# Nanobody substitutions at the interface with UPF0235 protein COA94_00010

The target was UPF0235 protein COA94_00010 from a Rickettsiales bacterium.

Target sequence: MPKIALKVKAGARQNSINGIIEIDNKPYLKLSIKSSPEKGKANKMIIDFLAKEWGMRKSDLTIISGKTSQYKILHIKEP

Starting nanobody, numbered sequentially along the chain: QVQLQESGGGLVQAGGSLRLSCAASGNTYYFILMGWYRQAPGKEREFVAAIAGRGTTLYADSVKGRFTISRDNAKNTVYLQMNSLKPEDTAVYYCASGVDTYWGQGTQVTVSS

All structures and binding effects described here were computed, and none was measured.

## Positions across the three CDRs

Y30R+A52L changed CDR1 and CDR2 of the starting nanobody, which had no reliable pose and hence no assignable contacts. Predicted binding was essentially unchanged, and the mutant was not reliably placed either.

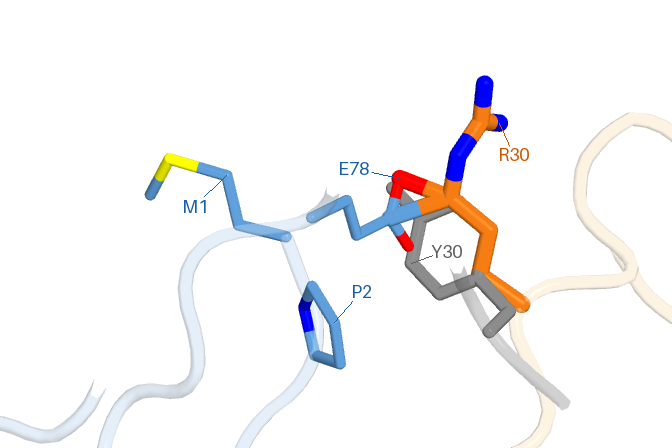
Y30R near target M1, P2 and E78, with the old side chain gray, the new one orange and target residues blue. Each close-up shows one of several predicted models, with close polar atoms joined by dashes; the text follows the consensus of the predictions, so the two can differ.

N27E+L33N put an acidic and a polar side chain into CDR1, where neither old residue had known partners. The mutant came out behind the start in the prediction. Its pose was also uncertain, so contacts could not explain the decline.

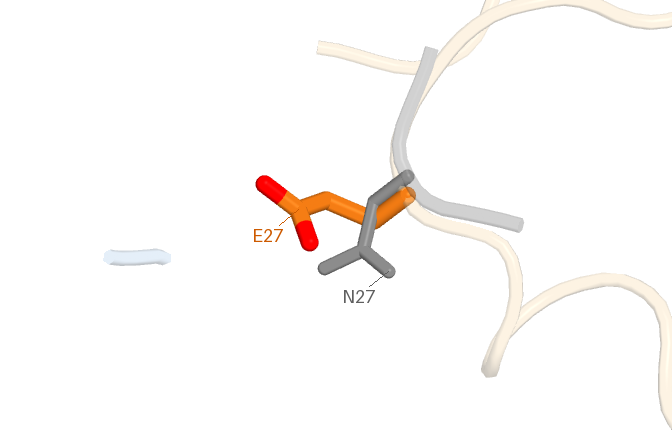
N27E, with the old binder laid onto the new pose and no target residue close enough to draw.

Y30L exchanged the unplaced CDR1 tyrosine for a smaller, aliphatic residue. The mutant scored about level with the start and still lacked a dependable pose.

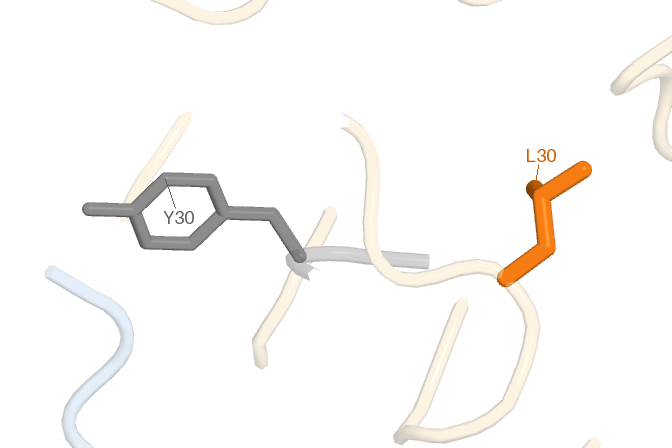
Y30L, with the old binder superposed on the new pose and no target residue within drawing range.

T101V+Y102F removed the hydroxyl groups from two CDR3 residues with no established contacts. The modelled interaction stayed much the same, and the binding site remained undefined.

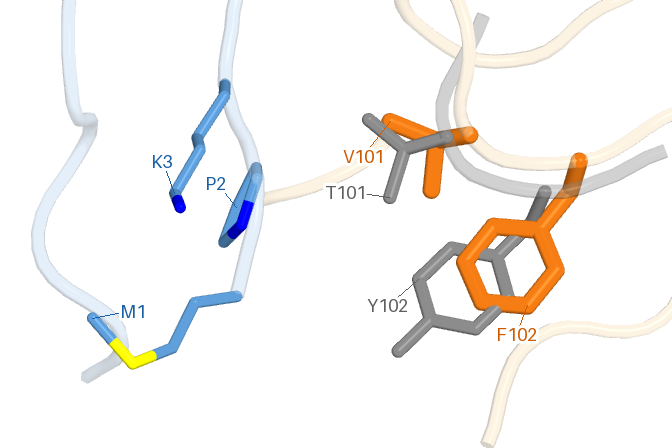
T101V+Y102F beside target M1, P2 and K3.

N27R+D100Y added positive charge to CDR1 and replaced a CDR3 carboxylate with an aromatic ring, again at positions without known partners. The prediction hardly moved, and no trustworthy pose emerged.

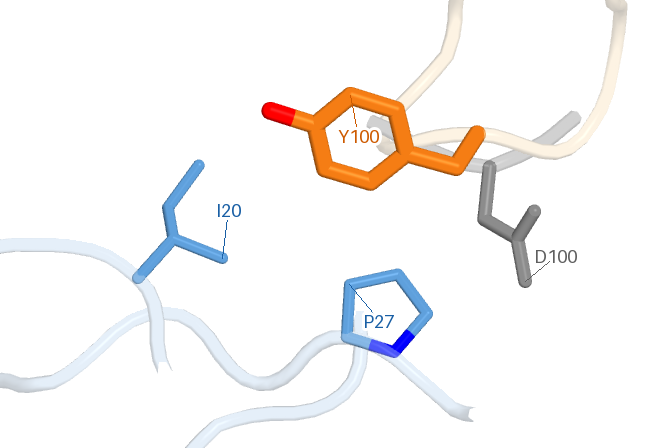
D100Y near target I20 and P27.

A52K+R54N relocated a positive charge within CDR2, whose contacts were likewise unknown. Predicted binding was weaker than for the start. With neither design reliably placed, no structural cause could be assigned.

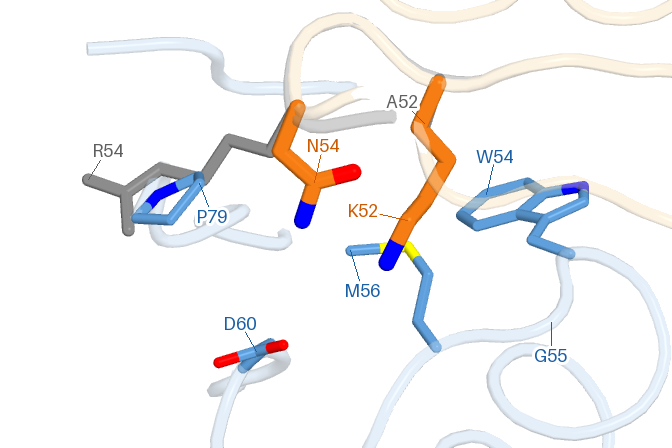
A52K+R54N near target W54, G55, M56 and D60, with the old binder laid onto the new pose.

Y30E+L58I made an unplaced CDR1 residue acidic and shifted the branch point of an unplaced CDR2 leucine. The mutant roughly tied with the start in the prediction, and its position on the target stayed unresolved.

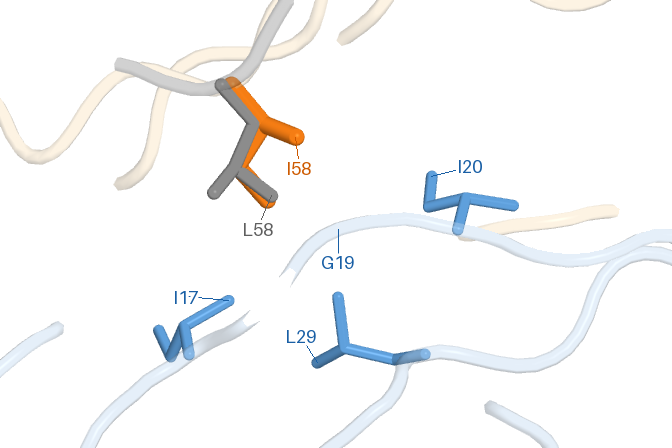
L58I near target I17, G19, I20 and L29.

## CDR1 and CDR3

Y29I replaced a CDR1 tyrosine that had no assignable contacts in the starting nanobody, still the best design so far. Predicted binding was far stronger, and the substitution was carried forward. The nanobody now had a credible pose, in which I29 packed against target P2, I76 and E78, where the two ends of the target sequence come together. A compact, branched hydrocarbon probably suited the proline ring and neighbouring isoleucine better than a long, hydroxyl-tipped aromatic side chain did.

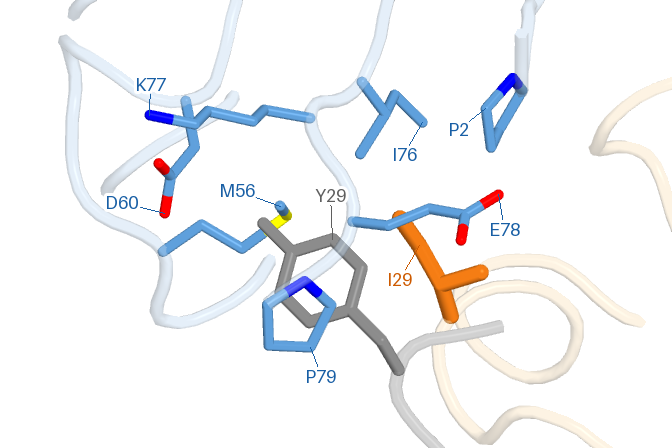
Y29I among target P2, M56, I76, K77 and E78.

Y30S+G98K altered two binder residues that made only light contact, Y30 in CDR1 with target P2 and E78, and G98 in CDR3 with target K3 and I4. The mutant scored far below the best design so far. Its pose was no longer reliable. A lysine in place of glycine may have crowded the interface or been repelled by target K3, although loss of the tyrosine could also have contributed.

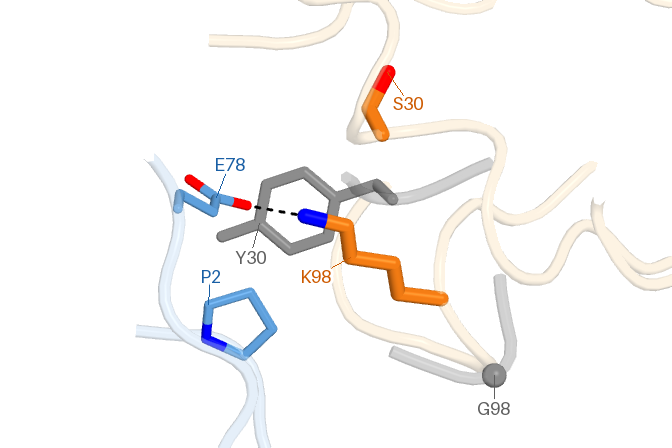
Y30S+G98K with target P2 and E78.

V99Y enlarged a CDR3 residue that rested on target P2 and I4. The modelled interaction got much weaker. The mutant could not be placed with confidence, which suggested that this nonpolar spot had room for valine but not for a tyrosine ring.

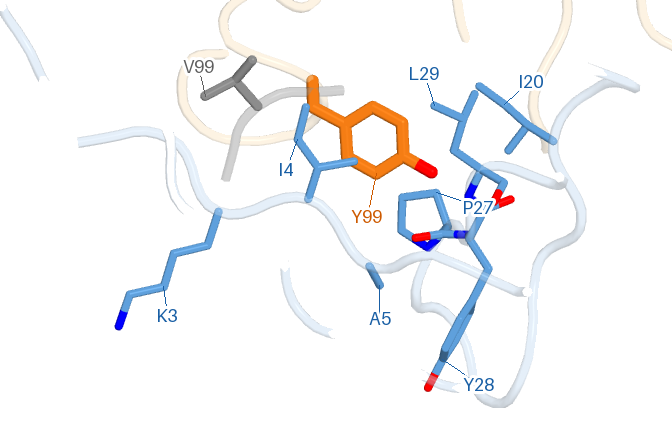
V99Y with target K3, I4, I20, P27 and L29.

## CDR2 and the neighbouring CDR1 loop

A52M+T56N was made in CDR2 of the Y29I design, where A52 only grazed target W54 and T56 formed a hydrogen bond with target E53. The mutant came out ahead in the prediction, and both substitutions were kept. M52 packed against target I17 and W54, N56 preserved the hydrogen bond to E53, and binder L33 gained contact with target I4. The long, flexible methionine plausibly filled space that alanine had left between a target strand and helix, but its effect was not separated from that of T56N. The earlier leucine and lysine at position 52 had been tried without a settled pose and said little about this fit.

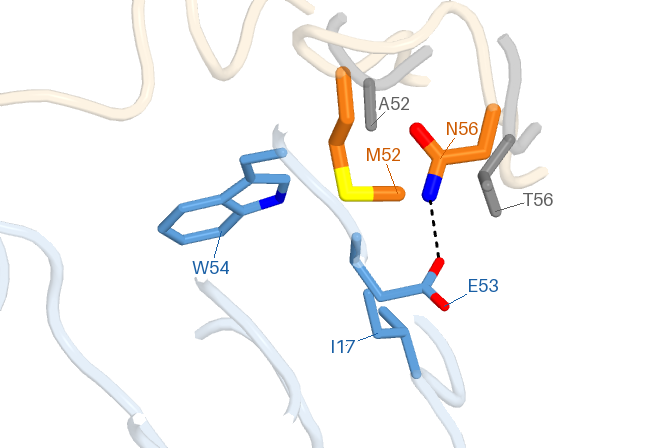
A52M+T56N with target I17, E53 and W54.

I32L+L58I swapped two side chains for their isomers. Binder I32 in CDR1 had lain against target W54 and M56, and binder L58 in CDR2 against target I17 and G19. Predicted binding was much weaker than for the best design so far. L32 packed on target I76 instead, while I58 retained I17 but lost G19. Since size and hydrophobicity were conserved, side-chain shape was the likely cause. L58I had been part of a neutral mutant earlier, but there had been no defined interface to disturb then, so either substitution could have been responsible here.

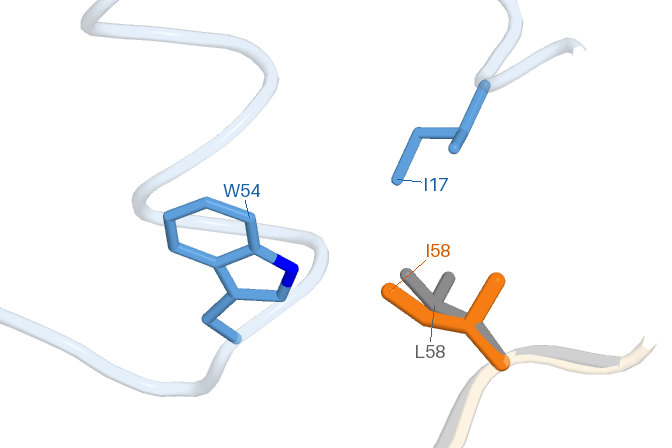
L58I with target I17 and W54, the old binder laid onto the new pose.

G53S+R54L changed adjacent CDR2 residues at the end of a target helix, where binder G53 brushed target W54 and binder R54 packed against target E53. The modelled interaction got stronger, and this mutant became the best design so far. S53 formed a hydrogen bond to the backbone of target W54, and binder L54 covered target E53, W54 and G55. Helix ends often expose backbone groups that a serine hydroxyl can satisfy, and leucine may have fitted the adjoining surface more closely than arginine. The pair was tested together, so neither could be credited alone.

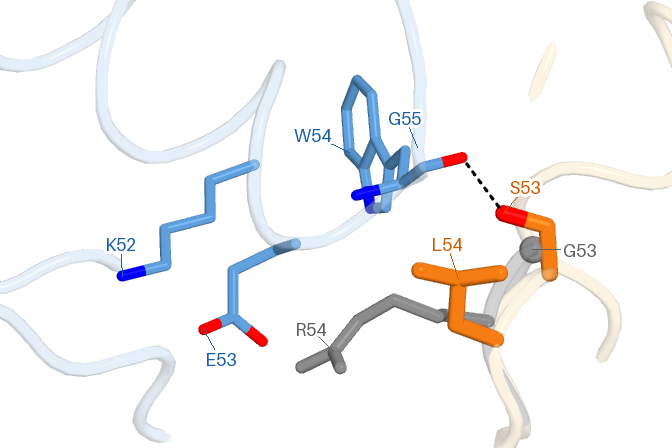
G53S+R54L with target K52, E53, W54 and G55.

I32L+M52I acted on two binder residues that shared target W54. I32 also touched target M56 and I76 by this stage, and M52 also touched target I17. The mutant fell far behind the best design so far in the prediction. L32 kept only W54, while I52 left W54 and made just marginal contact with target I17 and L29. Binder S53 lost its hydrogen bond, and framework Y37 lost its packing on target I20 and E22. The shorter, β-branched isoleucine may have lacked methionine's reach. I32L had now appeared in two mutants with large predicted losses, which made it suspect, although it was never tested alone.

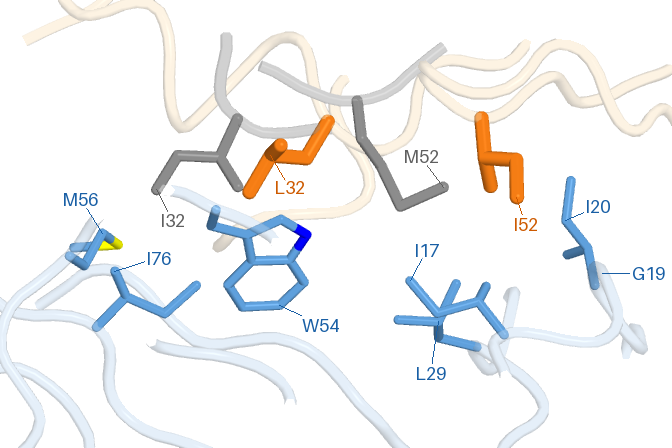
I32L+M52I with target I17, L29, W54, M56 and I76.

## CDR2 with CDR3 and CDR1

L58M+D100N altered both CDR2 and CDR3. Binder L58 had packed on target I17 and G19. Binder D100 had packed on target P2 and was hydrogen-bonded to the backbone of target K3, partly through its own backbone. This mutant scored far below the best design so far and had no dependable pose. Asparagine could in principle have kept the backbone pairing, so the lost carboxylate or a poorer fit of methionine at position 58 might have mattered, but the contacts did not settle which.

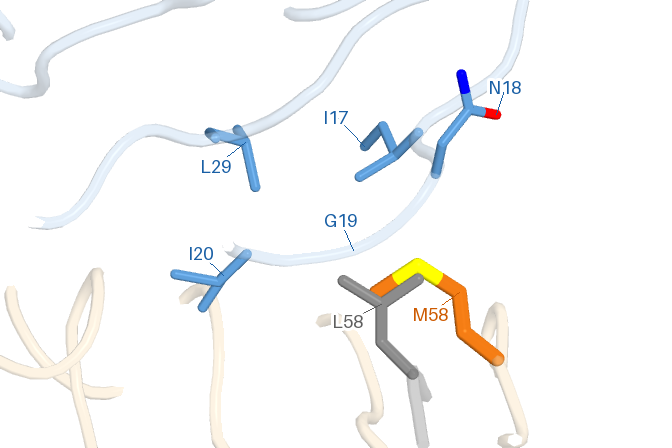
L58M with target I17, N18, G19, I20 and L29.

I29Y+L54R restored two starting residues. Binder I29 had packed on target P2, I76 and E78, and binder L54 on target E53, W54 and G55. Predicted binding was far weaker than for the best design so far. The pose shifted, placing Y29 against target M56 and R54 in a salt bridge with target E53. Binder Y30 gained contact with target E78 and binder F47 with target P27, but binder I32, L33 and Y37 lost their packing on target I76, L29 and I20, respectively. The salt bridge apparently could not make up for the disrupted nonpolar contacts. The earlier result for Y29I alone pointed to the tyrosine as a likely cause, though the arginine may have shared in the loss.

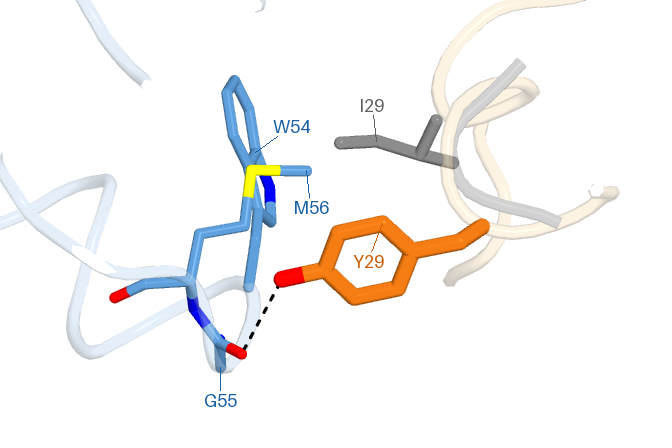
I29Y with target W54, G55 and M56, the old binder laid onto the new pose.

## The whole interface

The best design overall carried Y29I+A52M+G53S+R54L+T56N. It scored far above the starting nanobody, and its interface was predicted with confidence.

Its sequence was: QVQLQESGGGLVQAGGSLRLSCAASGNTIYFILMGWYRQAPGKEREFVAAIMSLGNTLYADSVKGRFTISRDNAKNTVYLQMNSLKPEDTAVYYCASGVDTYWGQGTQVTVSS

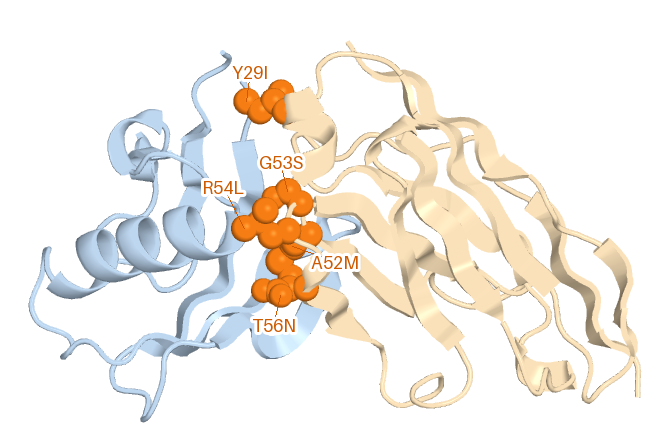
The whole final complex, with the target pale blue, the binder pale orange and the side chains that differ from the start as orange spheres.

The predictions favored closely fitting nonpolar side chains supported by hydrogen bonds. The clearest preference, and the only gain traced to a single substitution, was for compact isoleucine at binder position 29, against target P2, I76 and E78. Around target W54, they favored isoleucine at binder position 32, a long, flexible methionine at 52, a small hydrogen-bond donor at 53 and leucine at 54. Either threonine or asparagine at 56 could bond to target E53. These preferences came from paired substitutions and were less certain individually.

Elsewhere, binder L58 covered target I17 and G19, V99 fitted against target P2 and I4, and D100 engaged the backbone of target K3. Binder L33 met target L29, while binder Y37, F47, T101 and W103 together covered target I20, E22 and P27.

The predictions argued against tyrosine at binder positions 29 and 99 and, more tentatively, against lysine at 98. Even conservative exchanges at 32, 52, 58 and 100 accompanied large predicted losses, so the models favored preserving side-chain shape and charge at those positions.